# Designing a minibinder against a MarR family regulator

The target is a MarR family DNA-binding transcriptional regulator from Bacillaceae.

Target sequence: MSDQDFFHLLNQKVRFINKQLNDCLSQYGLYKSQWSVLFLLNKEGAMTQTEITHYFHVEAPTVTRTLKRMEANNWVKRVQGNDKRERLIDLTEMAKQRYGEIEKAISEQERKMVANLSNTEKQKLYNLLQKLG

Starting binder sequence: SELEEELEELMREYFRAIMRQADDDDDDDDDEFEKSGPSSGSSFSDLVLLLLYFLFMLLRHIIRSRR

Here is the predicted structure of the unmutated complex.
């Protein structure tokens, strides 16, 4: 098998996996970037926008745009923190209710993608992938 | 554990890479023909991002199966 054939196959599999994730998230009206924010807020609780920007190591306008879209679709809300001057980004009640459902759906898709691999084969594949680069 | 720490690191790198690619509003727009084809650099970055997800997914599955 040529190196070109190998990378064509790898590309096909990786694109398929990514499509399955995007299709799953689209059922909830989410992009992967928005899911990243939901995950962070679920893990850490309410955070300032500056804290979110620091976690992702991206420019502030990127986070601002993402949060505006999420707020418009009722995934996040702005709340007053322990200090009246402090404004936090937190999950809405809709987001909290749906988070477990979404995470479960993603996990089920992931399980299906590797269902044909034994545990030994998964370990071998993981180790082989780490050799790349 | 050591594997769980590695999983957290992979997940953080994956989400960070996703957020860096979220600068463009193209996926939110109904205009599917607008500038969707940066020729080479975007394609390579997409592959790297997808490999990070694949590694993250595999490691998570491995950890869950060892209980």
């Amino acid at each position: 098998m040529s190196d070109q054939d190998f990378f064509h196959l790898l590309n096909q599999k990786v694109r398929f996996i990514n499509k399955q994730l995007n299709d799953c998230l689209s059922q909830y009206g989410l992009y992967k970037s928005q899911w990243s924010v939901l995950f962070l807020l679920n893990k850490e609780g309410a955070m300032t926008q500056t804290e979110i920007t620091h976690y992702f190591h991206v420019e502030a306008p990127t986070v601002t745009r993402t949060l505006k879209r999420m707020e418009a679709n009722n995934w996040v809300k702005r709340v007053q923190g322990n200090d009246k001057r402090e404004r936090l980004i937190d999950l809405t009640e809709m987001a909290k209710q749906r988070y477990g459902e979404i995470e479960k759906a993603i996990s089920e898709q992931e399980r299906k993608m590797v269902a044909n691999l034994s545990n030994t084969e998964k370990q071998k594949l993981y180790n082989l992938l780490q050799k790349l680069g | 554990s050591e594997l769980e720490e590695e999983l957290e690191e992979l997940m953080r790198e994956y989400f960070r890479a996703i957020m860096r690619q979220a600068d463009d509003d193209d996926d939110d727009d109904d205009d599917e023909f607008e500038k969707s084809g940066p020729s080479s650099g975007s394609s390579f970055s997409d592959l790297v991002l997808l490999l990070l997800y694949f590694l993250f997914m595999l490691l998570r599955h491995i950890i869950r199966s060892r209980r």

Every structure and binding outcome here is a computational prediction, not a measurement.

1. How does the binder mutation F54L change binding? It boosts predicted binding. On the binder's third helix, F54 rests against the target's hydrophobic I17, L125 and L129, while the smaller leucine keeps only L129. The contacts don't explain the gain, though leucine may fit this surface more easily than a rigid ring. The F54L variant becomes the working design, the best so far and the base for further mutations.

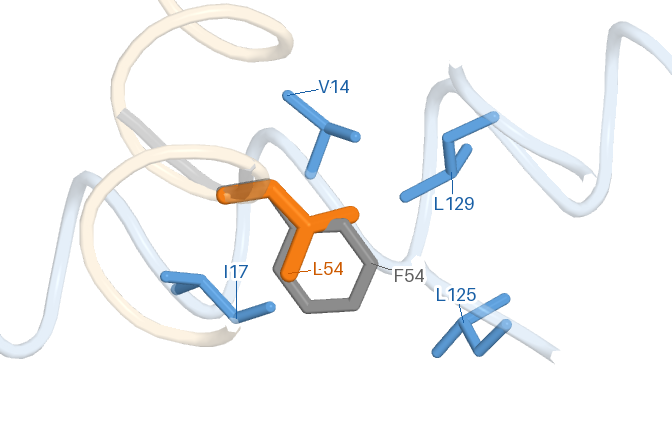
F54L is shown with the old side chain in gray, the new one in orange and target residues V14, I17, L125 and L129 in blue. Here and below, any dashes link polar atoms that lie close in one sampled model; the text counts only contacts that most of the models share.

2. Can I order F15G with R20K without worrying about losing binding? No, binding is predicted to drop. Both sit on the binder's first helix. The F15 ring lies against target S36, F39 and F56, whereas glycine only grazes S36 and F56. R20K trades a hydrogen bond to the backbone of target H57 for contact with neighboring V58. Replacing a large hydrophobic side chain with helix-weakening glycine is the likelier cause, but this round cannot separate the two. Neither is kept.

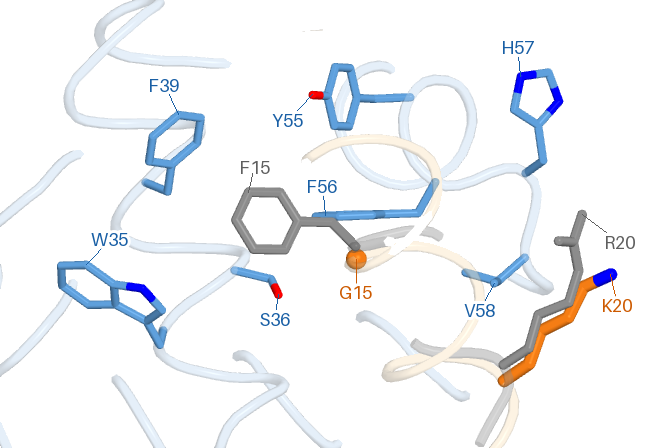
F15G and R20K are shown with target W35, S36, F39, Y55, F56, H57 and V58.

3. How do R16Q, R20K and L47F change affinity for the target? They probably raise it, according to the prediction. On the third helix, L47 only brushes target N11, while phenylalanine settles against L10, N11 and V14. On the first, Q16 retains arginine's contacts with target Y55, F56 and H57 and adds a hydrogen bond to H57, and K20 again trades target H57 for V58. Better coverage of a hydrophobic patch could help, although no mutation can take sole credit. All three join the working design.

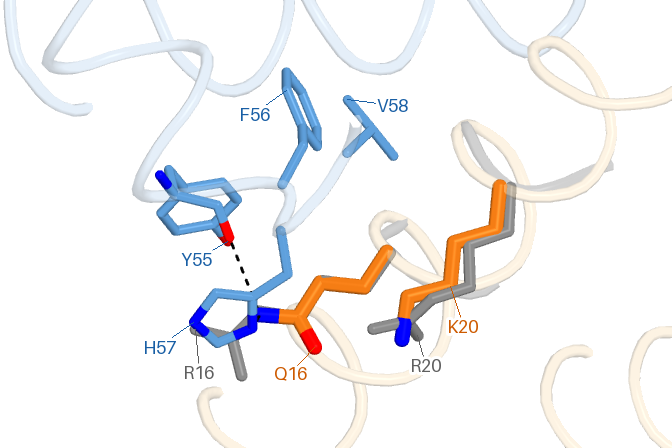
R16Q and R20K appear beside target Y55, F56, H57 and V58.

4. Is the combination of E6Q, D23A and S43R an upgrade over the working design? No, it's a sideways move for predicted binding. On the first helix, Q6 keeps a hydrogen bond to target Y126 but loses the one to Q130. In the following loop, A23 still touches target T62 without aspartate's hydrogen bond, and R43 on the third helix finds no lasting partner. A new salt bridge from binder D26 to target R65 may offset the losses. The working design stays as it is.

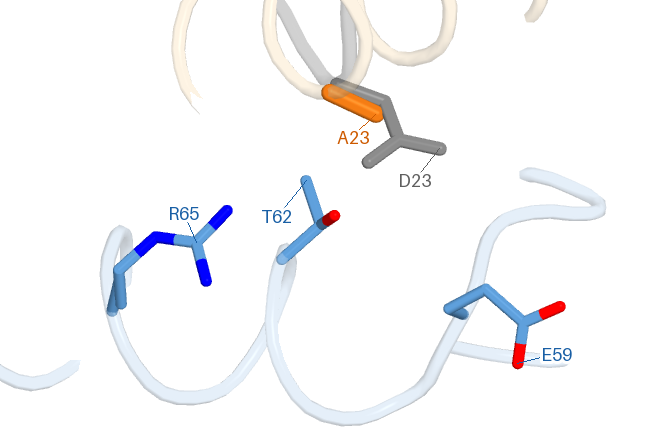
D23A is shown with target E59, T62 and R65.

5. Hypothetically, would E6D make this binder worse or better? Neither, as far as modelled binding goes. Binder E6 leans on target Y126 and hydrogen bonds to both Y126 and Q130. Aspartate has the same charge on a shorter side chain and makes no consistent contact. That suggests these bonds contribute little, as often happens when water can satisfy the same groups. The mutation is left out.

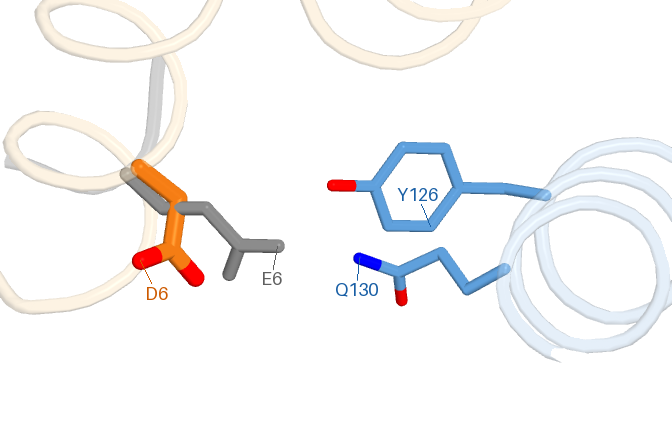
E6D appears beside target Y126 and Q130.

6. A basic question: what do A22I and L50G do to affinity? They raise the computed affinity. At the end of the first helix, I22 sits against target T62, which alanine hardly reaches, and binder D23 gains contact with target V58 and E59. On the third helix, G50 gives up most of leucine's contact with target V14, R15 and N18. The added bulk at 22 may help, or removing it at 50 may let the helix sit closer; the two aren't tested apart. Both are carried forward.

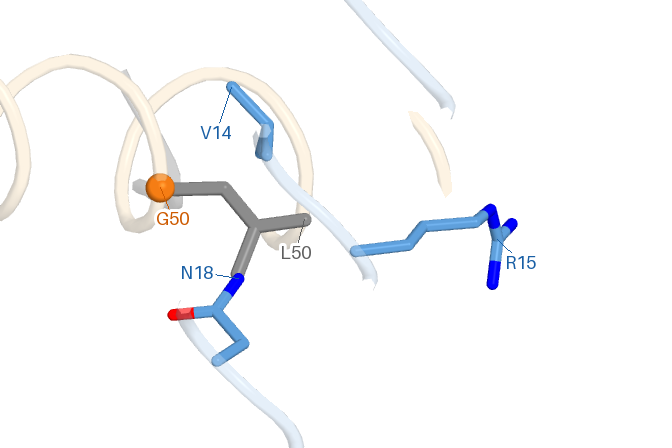
L50G is shown with target V14, R15 and N18.

7. Briefly, how does R66Q change binding? It leaves predicted binding about as it is. Near the end of the third helix, R66 hydrogen bonds to target Q123, which the shorter glutamine only skims. Helix ends tend to fray, so a bond here may be worth little. The working design keeps R66.

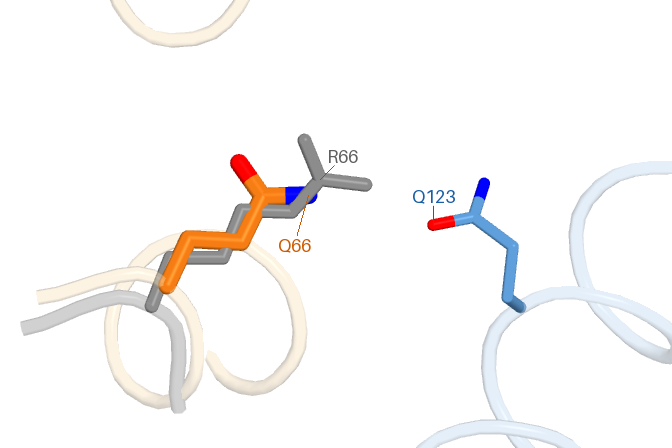
R66Q appears beside target Q123.

8. Can I order F15L with S65L and not lose binding? Yes, binding is expected to hold steady. Binder F15 now contacts target W35, S36 and F39; leucine lets go of W35 but picks up Y55 and F56. Near the third helix's end, L65 makes fuller contact with target N119 than serine does. Set beside round 2, this suggests that position 15 needs hydrophobic bulk more than a ring, though L65 could be masking a cost. Neither mutation is adopted.

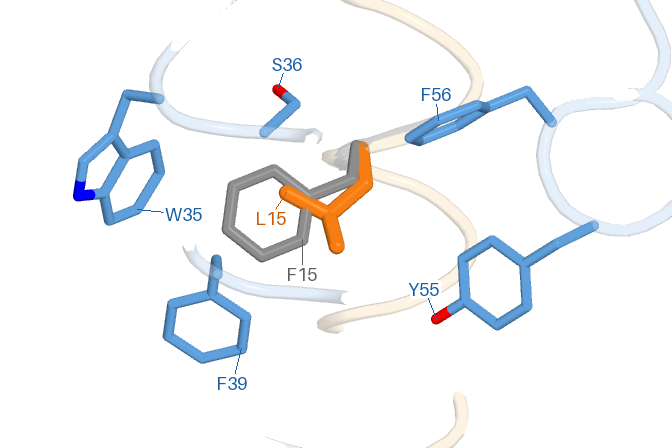
F15L is shown with target W35, S36, F39, Y55 and F56.

9. How do E6R, I22V and L55N change affinity? They probably leave it unchanged, the modelling says. R6 loses glutamate's hydrogen bonds to target Y126 and Q130, while V22 preserves contact with target T62. On the third helix, L55 lies against target Y126 and L129; polar asparagine keeps L129 and hydrogen bonds to Q130. These positions seem tolerant, although opposing effects could be cancelling. The working design is unchanged.

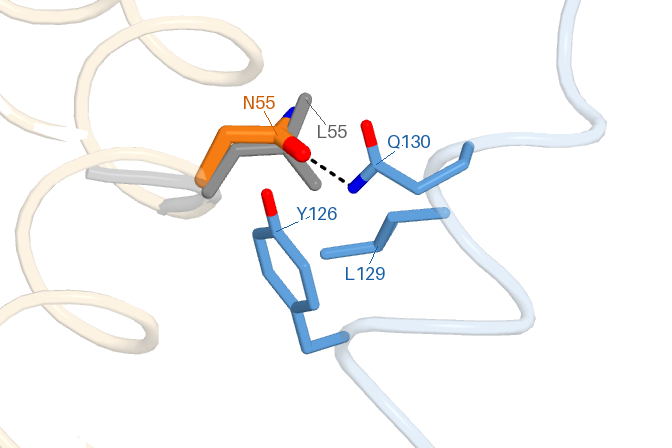
L55N appears with target Y126, L129 and Q130.

10. Is Y53H an upgrade over the working design? Yes, it's an upgrade in predicted binding. Midway along the third helix, both rings touch target I17 and L21 and hydrogen bond to E110, but histidine no longer presses against that glutamate. The backbone of binder G50 also gains a hydrogen bond to target N18. A smaller polar ring may let the helix settle closer while preserving the useful interactions. H53 goes into the working design.

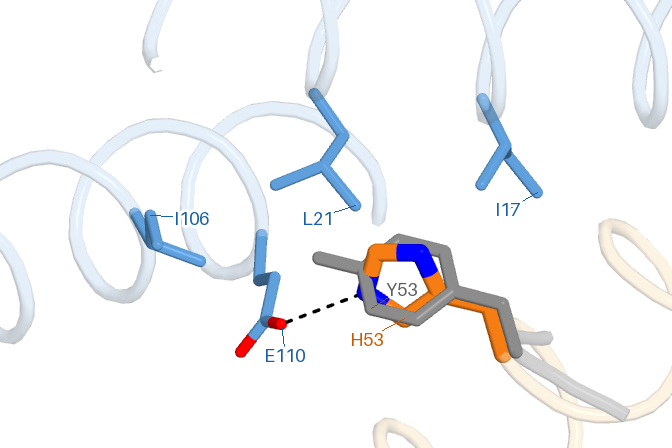
Y53H is shown with target I17, L21, I106 and E110.

11. Suppose we make I18R: would binding be worse or better? Far worse, by the prediction. On the first helix, I18 nestles against target K32 and S33, where an uncharged side chain can lie along the lysine's hydrocarbon stem. Arginine still touches K32 but brings its own positive charge close, and binder D23 loses its hold on target E59. Charge repulsion is the most plausible explanation. I18 stays.

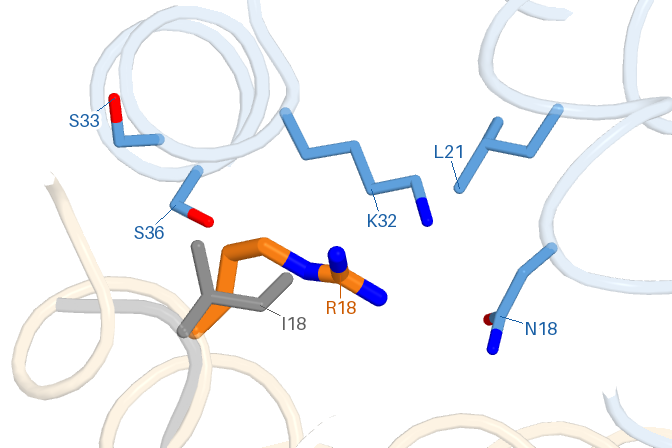
I18R appears among target N18, L21, K32, S33 and S36.

12. Simply put, what do F33E, M57I and S65A do to affinity? They leave the computed affinity essentially alone. Position 33, on the binder's second helix, has no stable contact with the target as either residue. On the third helix, I57 keeps methionine's contact with target E110 and exchanges M113 for V114, while A65 meets target N119. Swapping one hydrophobic neighbor for another may be an even trade. None of these is retained.

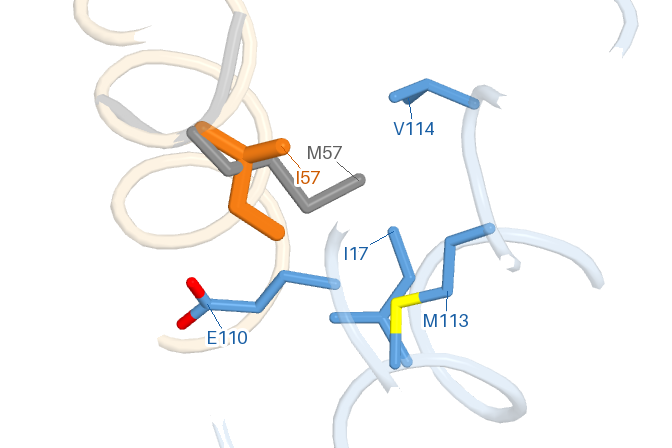
M57I is shown with target I17, E110, M113 and V114.

13. In short, how does E6I change binding? Predicted binding stays about the same. Isoleucine's side chain cannot make glutamate's hydrogen bond to target Y126 and only brushes that residue. With glutamine, aspartate and arginine also appearing in neutral rounds, binder position 6 looks largely indifferent to chemistry. The working design keeps E6.

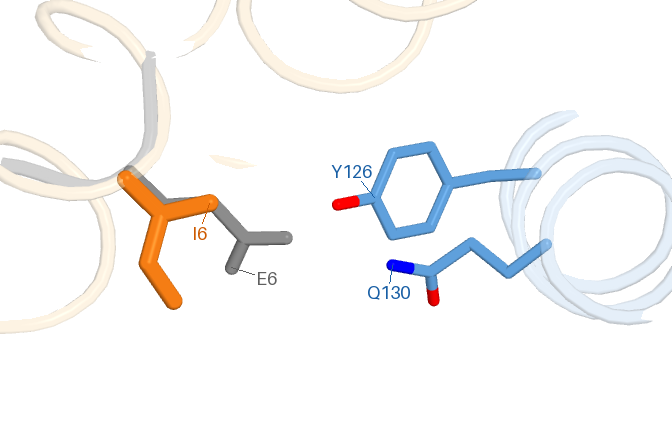
E6I appears beside target Y126 and Q130.

14. Can I order E8R, M19F and K35I without putting binding at risk? No, the prediction is that binding drops. On the first helix, E8R breaks a salt bridge to target K43. Binder M19 fits against target S33, S36 and F56; phenylalanine loses S36 and spreads to V37, V58, T62 and T66, while binder F15 loses target W35. Binder position 35, on the second helix, has no regular partner before or after. The lost charge pair, crowding by the ring, or both could be responsible. All three are discarded.

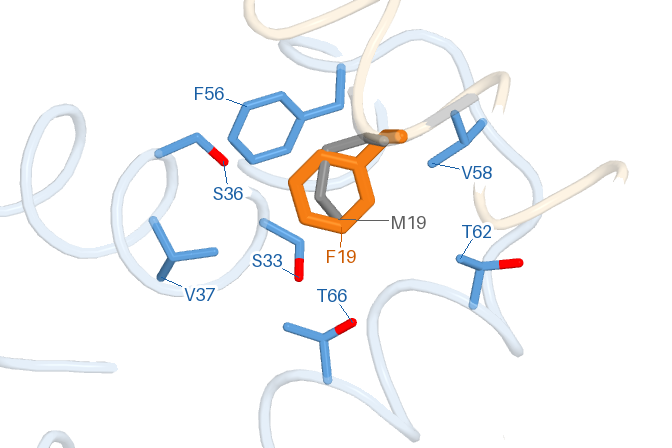
M19F is shown with target S33, S36, V37, F56, V58, T62 and T66.

15. How does L55A change affinity for the target? Modelled affinity is probably unchanged. Alanine scarcely reaches target Y126 and L129, both of which leucine lies against. Elsewhere, binder L10 gains target Y126 and binder L51 gains target L10, while binder H61 loses target R111 and V114. Together with round 9, this suggests that position 55 can do without hydrophobic bulk, perhaps because other residues compensate. L55 remains in place.

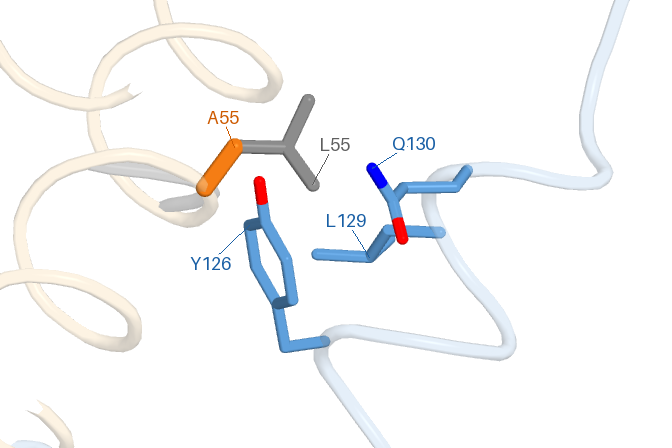
L55A appears with target Y126, L129 and Q130.

16. Is D46N an upgrade for binding? No, it's predicted to be a sideways move. This third-helix residue hydrogen bonds to target N18 through its own backbone, and asparagine does so just as aspartate does. That is presumably why removing the side chain's charge matters so little. The working design keeps D46.

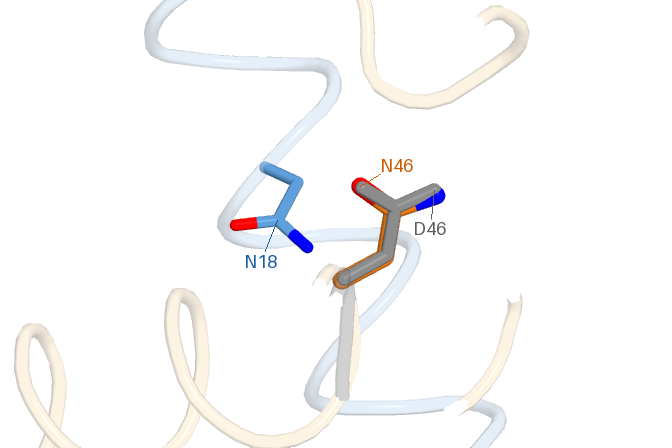
D46N is shown beside target N18.

17. Would D28E, D29K and L55M make binding worse or better? Neither, in the prediction. In the loop after the first helix, E28 just reaches target P61 and R65, where aspartate has no firm contact, and position 29 remains unengaged. M55 keeps target Y126 and L129 and adds Q130, while binder H61 and R66 lose target K122 and Q123, respectively. The loop positions appear peripheral, and 55 again looks permissive. These mutations are set aside.

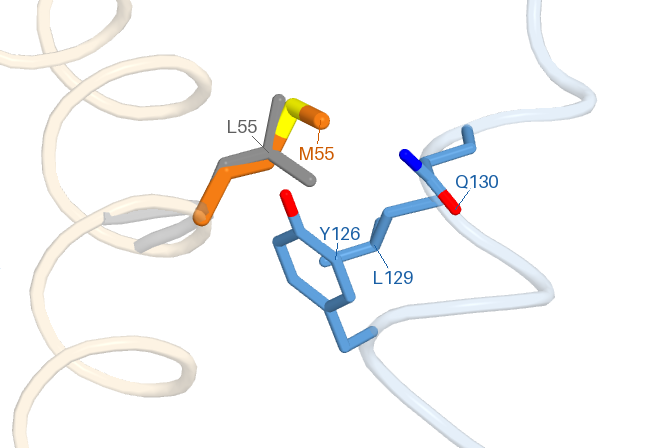
L55M appears with target Y126, L129 and Q130.

18. It may sound basic, but what does M19L do to affinity? It sharply reduces predicted affinity. Leucine keeps methionine's contacts with target S33 and F56 but trades S36 for V58. Along the same helix, binder F15 loses target W35, Q16 loses its hydrogen bond to the backbone of target Y55, and K20 loses target H57. Binder E8 also ends up near the like charge of target E44. Flexible, unbranched methionine may fit a space that branched leucine cannot enter without shifting the helix. Phenylalanine in round 14 also loses target S36, consistent with a need for a particular shape. M19 stays.

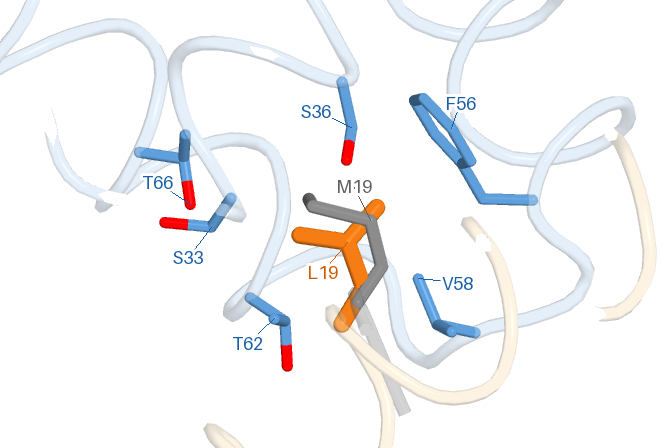
M19L is shown with target S33, S36, F56, V58, T62 and T66.

19. How does F15S change binding? It erodes predicted binding. Small, polar serine gives up the ring's contacts with target W35, S36 and F39 and touches only F56. New salt bridges from binder D26 and R60 to target R65 and E103 evidently fail to compensate. This lone mutation supports the inference from rounds 2 and 8 that position 15 needs a sizable hydrophobic side chain. F15 is kept.

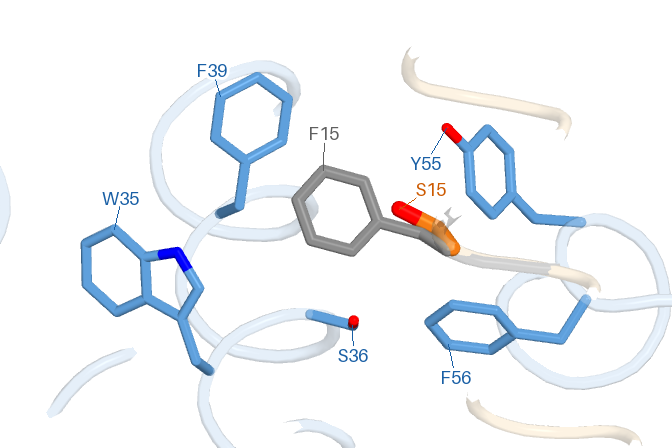
F15S appears with target W35, S36, F39, Y55 and F56.

The best design overall is the working design from round 10, which carries R16Q, R20K, A22I, L47F, L50G, Y53H and F54L. It is predicted to bind far better than the starting design, and its interface is modelled with confidence.

Final binder sequence: SELEEELEELMREYFQAIMKQIDDDDDDDDDEFEKSGPSSGSSFSDFVLGLLHLLFMLLRHIIRSRR

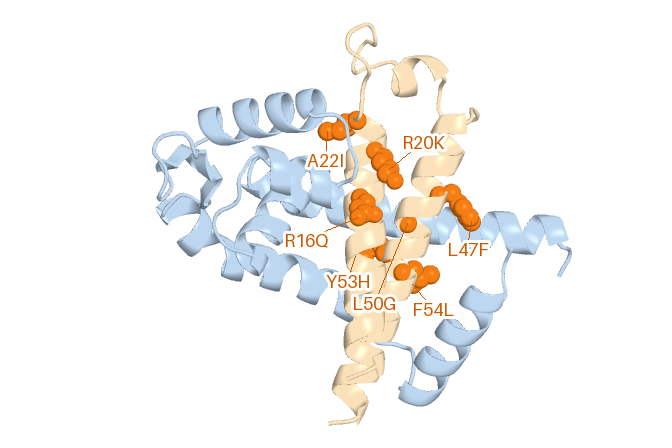
The whole final complex is shown with the target in pale blue, the binder in pale orange and side chains that differ from the start as orange spheres.

The predictions favor an interface carried by the binder's first and third helices. The first is the more demanding. It does best with a large hydrophobic residue at 15 against target W35, S36 and F39, uncharged isoleucine at 18 beside target K32 and S33, and flexible methionine at 19 against target S33, S36 and F56. Binder Q16, K20 and I22 extend this face toward target Y55, H57 and T62, though each is supported only as part of a group of mutations.

On the third helix, the predictions favor moderate size: histidine over tyrosine at 53, bonded to target E110, and leucine over phenylalanine at 54, against target I17 and L129. Binder F47 over target L10, N11 and V14, and G50 beside target N18, also belong to favorable combinations. Binder L58, L59 and I62 gather around target Y126 but are untested, while positions 6, 46, 55 and 66 accept the substitutions tried with no clear change in predicted binding.

The changes to avoid, by these predictions, are a tiny or small polar residue at binder position 15, a positive charge at 18, and leucine at 19. Phenylalanine at 19 and a reversed charge at 8, facing target K43, also deserve caution, although they are disfavored only as part of one combination.